# Nanobody design against a Sphingomonadales DUF559 domain-containing protein

Target sequence: MSLPEVLLRQELRKKAAGARFRRQHPMGPYILDFYCAEAKLVIEVDGISHDMGDRAERDEARDAWLKEQGLKVHRISAKDVLRDPVAVADSIRRLCEERG

Starting nanobody (VHH), numbered sequentially along the chain: AVQLQASGGGFVQPGGSLRLSCAASGFTSLIKATGWFRQAPGKEREFVSAINWNDGTTYYADSVKGRFTISRDNSKNTVYLQMNSLRAEDTATYYCAATLVTPSDPRGPGSYAYWGQGTQVTVSS

In silico complex, binder last:
Amino acid sequence: MSLPEVLLRQELRKKAAGARFRRQHPMGPYILDFYCAEAKLVIEVDGISHDMGDRAERDEARDAWLKEQGLKVHRISAKDVLRDPVAVADSIRRLCEERG
Amino acid sequence: AVQLQASGGGFVQPGGSLRLSCAASGFTSLIKATGWFRQAPGKEREFVSAINWNDGTTYYADSVKGRFTISRDNSKNTVYLQMNSLRAEDTATYYCAATLVTPSDPRGPGSYAYWGQGTQVTVSS
Repeated sequence: MSLPEVLLRQELRKKAAGARFRRQHPMGPYILDFYCAEAKLVIEVDGISHDMGDRAERDEARDAWLKEQGLKVHRISAKDVLRDPVAVADSIRRLCEERG
Repeated sequence: AVQLQASGGGFVQPGGSLRLSCAASGFTSLIKATGWFRQAPGKEREFVSAINWNDGTTYYADSVKGRFTISRDNSKNTVYLQMNSLRAEDTATYYCAATLVTPSDPRGPGSYAYWGQGTQVTVSS
């Protein structure tokens, strides 16, 4: 488990009363970094190499499949989690509460 | 937390112009996108425009393409919406919104974690 994922999980657990996140959740052919069933929300933590072109193409197929299952997919850079895990977790919690 | 202040609304005649501003404070180095949404009384909130803070990509609802231009001033953490050729149907409260995660759909209000209070735009002859 990477340090960014550990830090994010710790912050998300502090807010479990409003929404619960499963870590490393299997869904079809994929394993989801963080998954909240109540909000139908998937949060993917991308490493420093997120900007590589072949990774972007694989992410498109993954995102399309997850959207077909009725899920919202959002991505976070590992760098941003390391910089301020509290702010990132606050943003994620608000996305769970905001339905748009 | 991110705080957003939308301003620049007002009364204008059809065909007129207004420029809205959305000033951000708090966690601004983490913002990935800003969107503008609008809501008229009795209607659902609808997407107007968005800008990606990383690559500058812009998005527009079909109803505003060619009339509205979204832009960003990085030095001031402010996003602008230049609204030209205004019509009566553009009358609404305009809200700016921001997100700290890269949204898969920047047009969806559910992609935005932080919302401003809104600024009223009224287009009336």

All structures and effects on binding described here were computed, and none was tested by experiment.

## CDR3 and the target's strand and helix surface

Trial 1 made the mutation V101L in the binder's CDR3, where valine had rested against target H74 and I76. The mutation was predicted to stabilize the complex greatly, and this design became the baseline. Leucine kept those contacts and also reached target I43 and I92. Its extra length probably filled a hydrophobic space between the target's strands and helix.

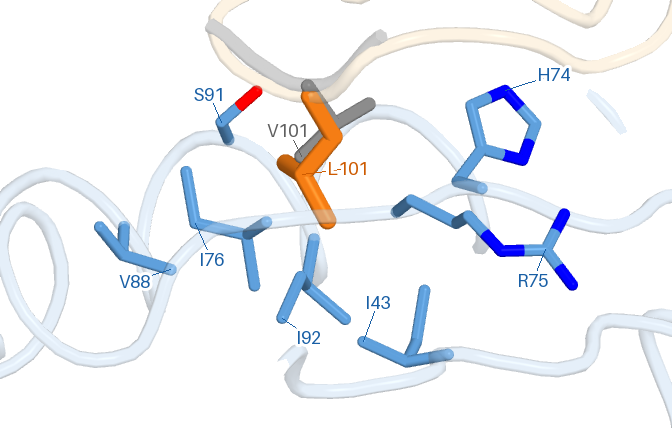
V101L among target I43, H74, I76 and I92, with the old side chain in gray, the new one in orange and target residues in blue. Dashes in these pictures mark polar contacts in a single prediction; the text goes by what most predictions agree on, which may be fewer bonds.

Trial 2 introduced Y114R. The binder's tyrosine had lain against target S91 and R94, with hydrogen bonds to D90 and the S91 backbone. The variant scored far below the baseline and was dropped. It could not be placed reliably on the target, so its contacts were unknown. Losing the aromatic ring and bringing a positive charge near R94 may both have hurt.

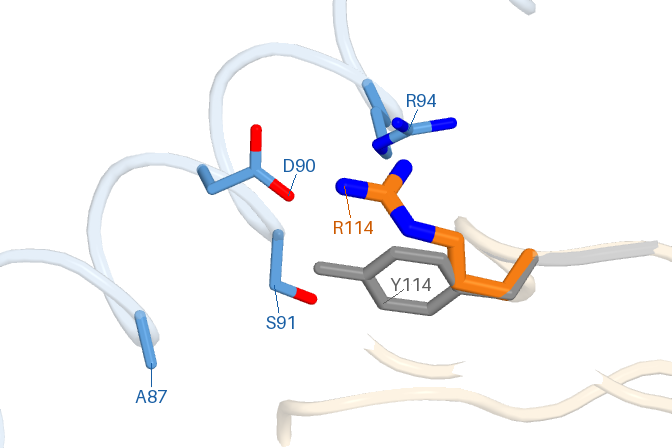
Y114R, laid onto the earlier design's pose, beside target D90, S91 and R94.

In trial 3, Y112W enlarged a binder residue that had only grazed target L95 and E98. The change was predicted to be neutral, and tyrosine stayed. Tryptophan made only glancing contact with L95, suggesting that a larger ring had little to gain at this edge of the interface.

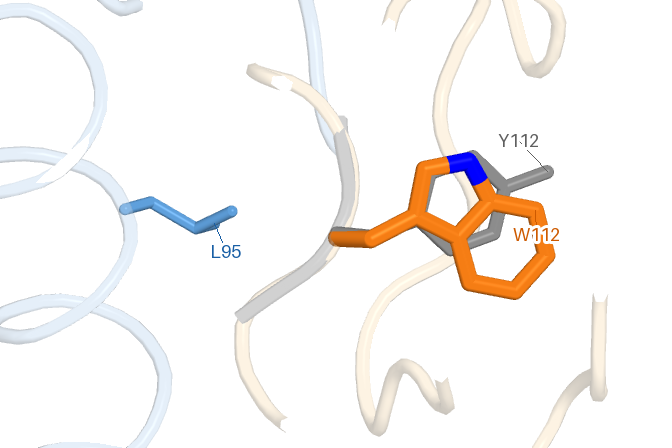
Y112W near target L95.

Trial 4 tested S111T, at a binder serine in faint contact with target H74 and L95. The calculation disfavored it, and it was not kept. Threonine engaged those residues no better, while binder L101 lost its packing with target I43 and I92, and binder A113 lost target R94. The added methyl group may have nudged the loop out of its seat.

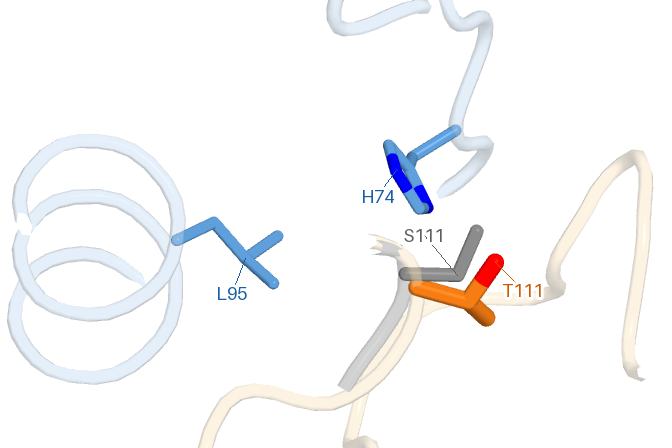
S111T beside target H74 and L95.

Trial 5 made T102E. The binder's threonine had packed against target R75, and their backbones had shared a hydrogen bond. The mutation was predicted to be deleterious and was discarded. Glutamate preserved the backbone bond but lost the packing, and no salt bridge with R75 appeared. Threonine's preference for extended backbones may have suited this strand-like pairing better.

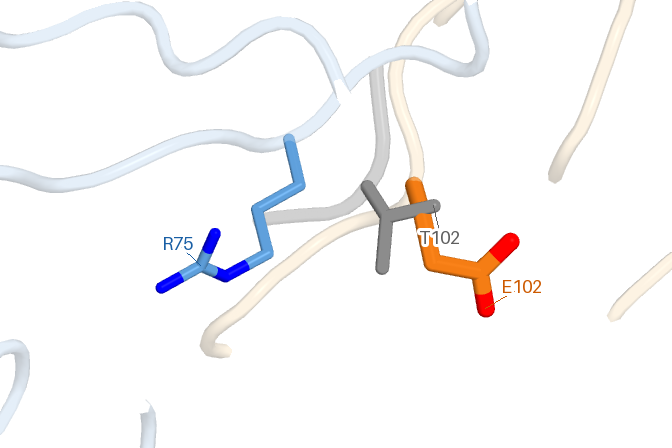
T102E next to target R75.

Trial 6 combined G110D and S111N, at binder positions that had each just brushed target H74 and L95. The pair scored above the baseline, and both mutations were carried forward. D110 formed a salt bridge with target K72, and N111 packed against target H74 and hydrogen-bonded to it. Binder T99 also gained a hydrogen bond to target S91, although binder T102 stopped packing against R75. The new polar contacts plausibly explained the gain, but neither mutation was tested alone.

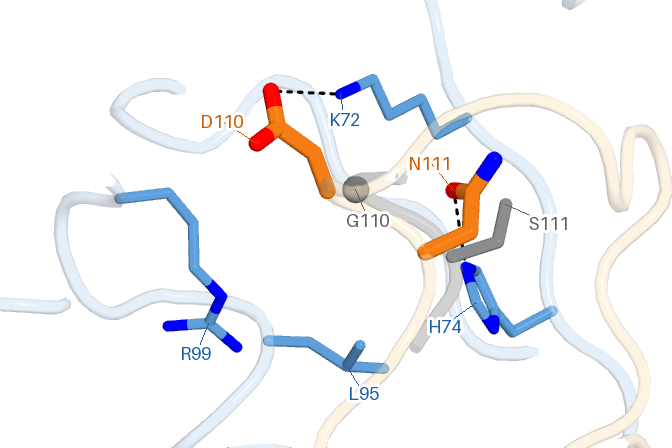
G110D and S111N with target K72, H74, L95 and R99.

## Around target D80 and V73

Trial 7 paired K32R in CDR1 with P103L in CDR3. The lysine had formed a salt bridge with target D80, and the proline had lightly touched target V73 and H74. Together the mutations were predicted to destabilize the complex severely, and neither was kept. R32 maintained the salt bridge, but L103 found no lasting partner. Binder T99 and L100 lost their hydrogen bonds to target S91, and binder L101 exchanged target I43 for L95. Although binder N111 gained a hydrogen bond to target K72, the pattern suggested a poorer seating of CDR3.

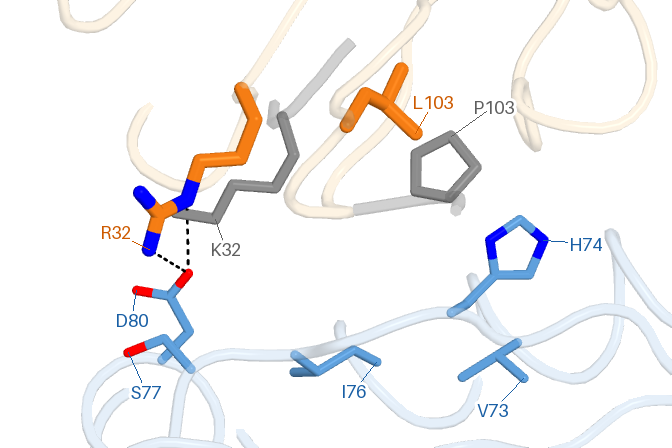
K32R and P103L with target V73, H74 and D80.

In trial 8 the mutation was S104I. The binder's serine had packed against target D63 and V73, bonding to the V73 backbone through both its own backbone and its hydroxyl. This variant scored below the baseline and was set aside. Isoleucine retained the packing and the backbone pairing but could not replace the hydroxyl's bond, and binder T99 lost its bond to target S91. Giving up a side-chain hydrogen bond with nothing in return was the likely cost.

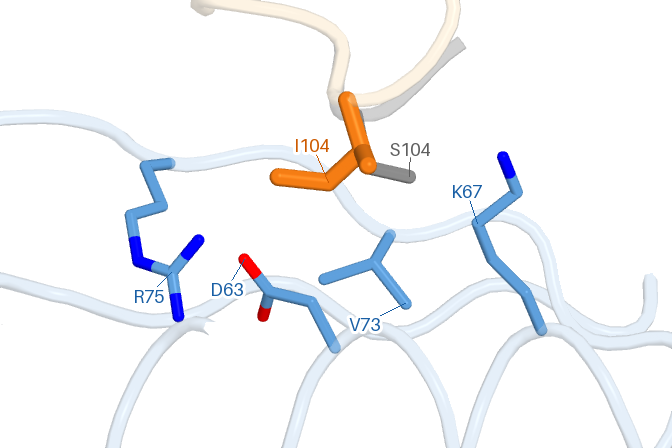
S104I among target D63, K67, V73 and R75.

Trial 9 made K32R alone, again replacing the binder lysine that paired with target D80. The result was about level with the baseline, so lysine remained. Arginine kept the salt bridge but sat near the like charge of target R83, and binder Y114 lost its bond to the target S91 backbone. Since K32R was tolerated by itself, the large penalty in trial 7 probably came from P103L or from the combination. The rigid proline may have helped to shape CDR3.

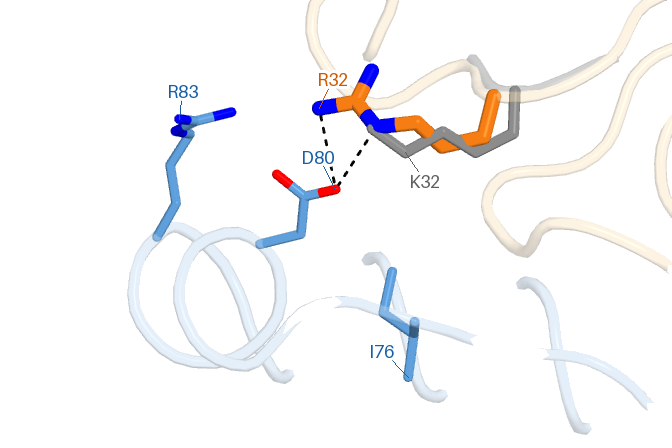
K32R near target I76, D80 and R83.

## Along the target helix from A87 to L95

Trial 10 introduced A113M, where the binder's alanine had nestled against target S91, R94 and L95. It was strongly disfavored by the calculation and went no further. Methionine touched the same residues, but binder T99 and L100 lost their hydrogen bonds to S91, and binder L101 lost target I43. Binder T102 regained its packing with target R75. The longer side chain apparently disturbed a close fit between loop and helix.

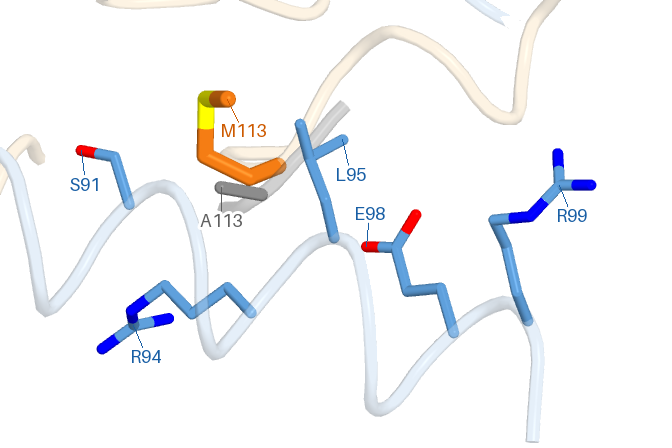
A113M against target S91, R94 and L95.

Trial 11 combined P109D with A113V. Binder P109 had made no consistent contact with the target, whereas A113 had sat against S91, R94 and L95. The double mutant scored far below the baseline and was rejected. D109 found no steady partner either, and V113 kept R94 and L95 but lost S91. Binder T99, L100 and Y114 all lost hydrogen bonds to S91, while T102 again packed against target R75. Crowding at position 113 would agree with trial 10, though removal of the proline could also have contributed.

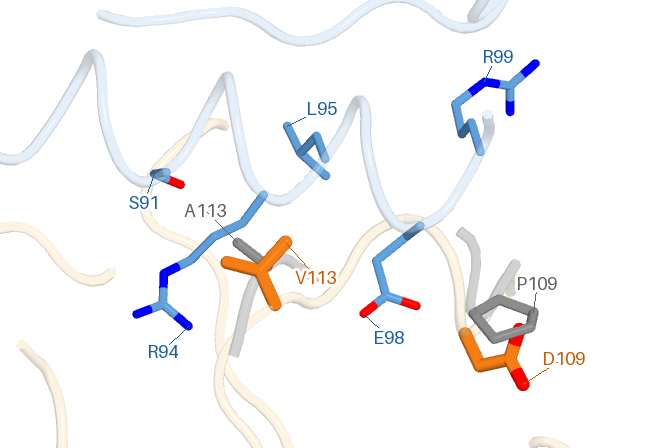
P109D and A113V with target S91, R94, L95, E98 and R99.

Trial 12 made F27M in CDR1, where the phenyl ring had leaned on target A87. The predicted effect was neutral, and phenylalanine was retained. Methionine covered A87 as well, so another hydrophobic side chain seemed able to serve here. The hydrogen bonds from binder T99 and L100 to target S91 also disappeared, a warning that their loss alone need not explain the penalties in other trials.

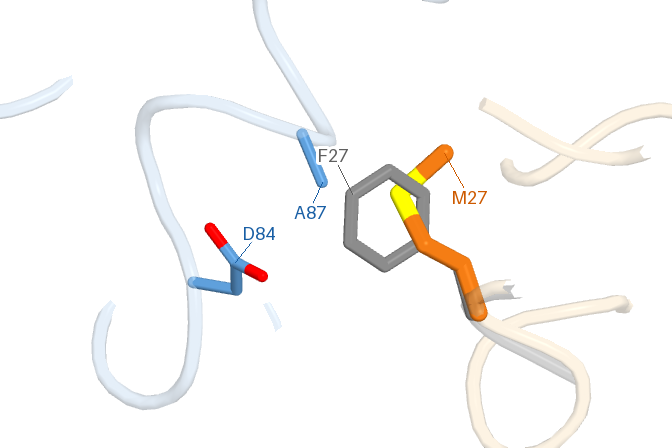
F27M beside target D84 and A87.

In trial 13, T99N replaced a binder threonine that had hydrogen-bonded to target S91. The mutation was predicted to be beneficial and joined the baseline. Asparagine bonded to both S91 and H74 of the target and packed against L95, while binder L101 gained contact with target R75. An amide can donate and accept hydrogen bonds through separate atoms, which probably let it link the helix and the strand.

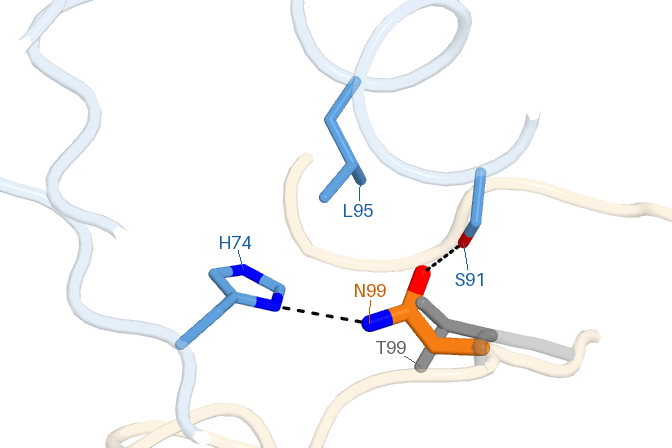
T99N with target H74, S91 and L95.

Trial 14 changed the same binder position with N99Y, replacing the asparagine that had contacted target H74, S91 and L95. This was predicted to destabilize the complex, so asparagine stayed. Tyrosine made no persistent contact with the target. Binder L100 lost its backbone bond to S91, and the binder S104 hydroxyl lost its bond to target V73. Binder L101 gained a backbone bond to H74 but gave up its packing with R75. The ring was probably too large for the space the amide had occupied.

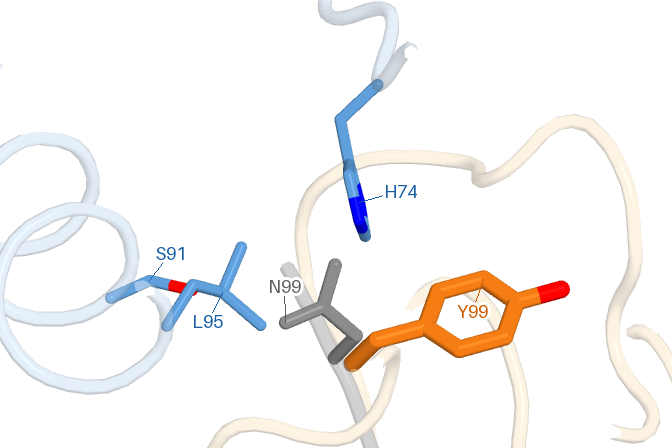
N99Y near target H74, S91 and L95.

## The target's K72–I76 strand and the interface rim

Trial 15 made L101I and S104T together. Binder L101 had packed among target I43, H74, R75, I76 and I92, while S104 had touched target D63 and hydrogen-bonded to V73. The pair was predicted to be highly deleterious and was not adopted. I101 no longer reached I43, and T104 only skimmed D63 and V73, without the hydrogen bonds. Also lost were the bonds from binder N99 to target H74 and binder L100 to target S91, along with a salt bridge from binder D105 to target K67. Both new side chains branch next to the backbone and may have distorted the loop, but their effects could not be separated.

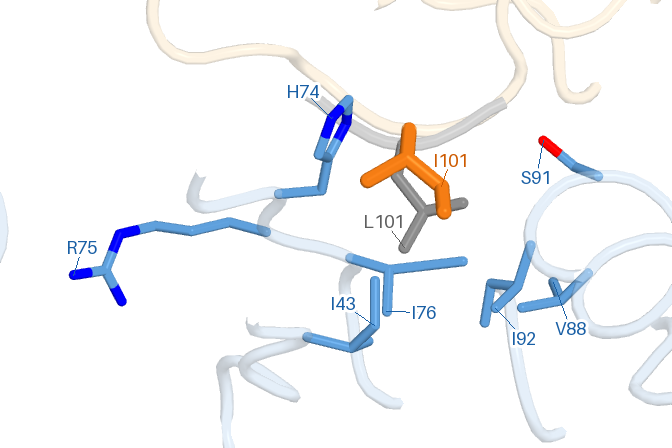
L101I among target I43, H74, R75, I76 and I92.

Trial 16 tested S104H, at the binder serine that had packed against target D63 and V73 and bonded to the V73 backbone. The calculation neither favored nor disfavored it, and the baseline was unchanged. Histidine kept the packing and backbone pairing, touched target K67 and hydrogen-bonded to target E60. Binder K32 also gained packing with target D80. The bond to E60 may have offset the loss of the serine hydroxyl, as isoleucine could not.

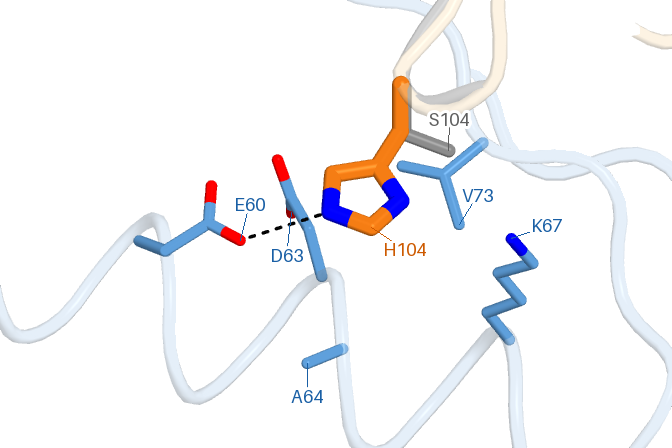
S104H with target E60, D63, K67 and V73.

Trial 17 combined F27Y and D110E. Binder F27 had rested on target A87, and D110, in the current baseline, had only marginal contact with target K72, L95 and R99. The variant scored about the same as the baseline and was not carried forward. Y27 still lay against A87, and E110 packed against K72. Both changes were conservative, and these peripheral positions seemed to have room for them.

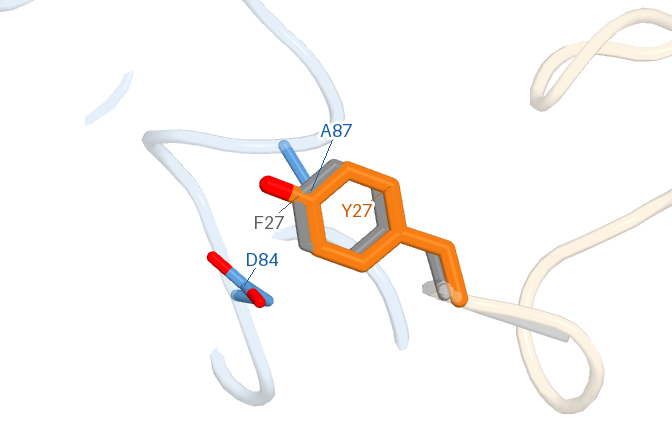
F27Y beside target D84 and A87.

## The whole interface

The best design came from trial 13 and carried T99N, V101L, G110D and S111N. It scored far above the starting nanobody, and its interface was modeled with confidence.

Final sequence: AVQLQASGGGFVQPGGSLRLSCAASGFTSLIKATGWFRQAPGKEREFVSAINWNDGTTYYADSVKGRFTISRDNSKNTVYLQMNSLRAEDTATYYCAANLLTPSDPRGPDNYAYWGQGTQVTVSS

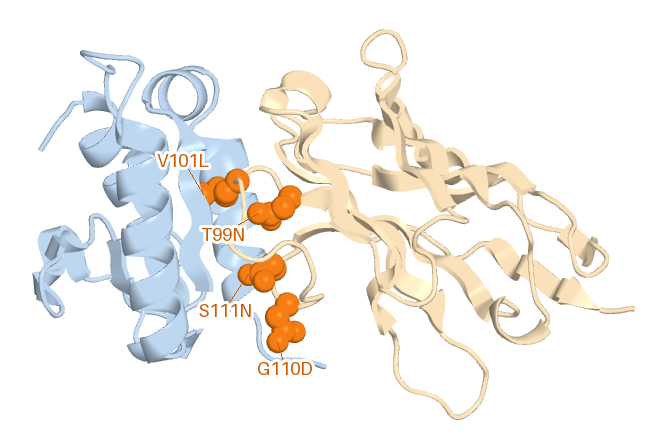
The final complex, with the target in pale blue, the binder in pale orange and the side chains that differ from the start as orange spheres.

The predictions favored a binder whose CDR3 spanned the target's K72–I76 strand and the helix around S91. At its center they favored leucine at binder position 101, long enough to reach target I43 and I92. Around it they favored compact polar side chains: asparagine at 99 to link target H74 and S91, and asparagine at 111 against H74. The latter was tested only together with D110, whose salt bridge did not persist in the final model.

Against the helix, the preferred binder residues were a small alanine at 113 and tyrosine at 114. Along the strand, they were T102 and P103, followed at 104 by a side chain able to hydrogen-bond, serine or histidine, with the backbones of 102 and 104 paired to target R75 and V73. Binder K32 and D105 supplied charges opposite to target D80 and K67, and binder L30 and L100 added packing, although of these only K32 was varied. Binder positions 27, 32 and 112 tolerated similar side chains without predicted gain.

The calculations disfavored added bulk at binder position 113, arginine at 114, tyrosine at 99, glutamate at 102, isoleucine at 104 and threonine at 111. They also strongly disfavored the combinations that removed a CDR3 proline or put β-branched residues at both 101 and 104.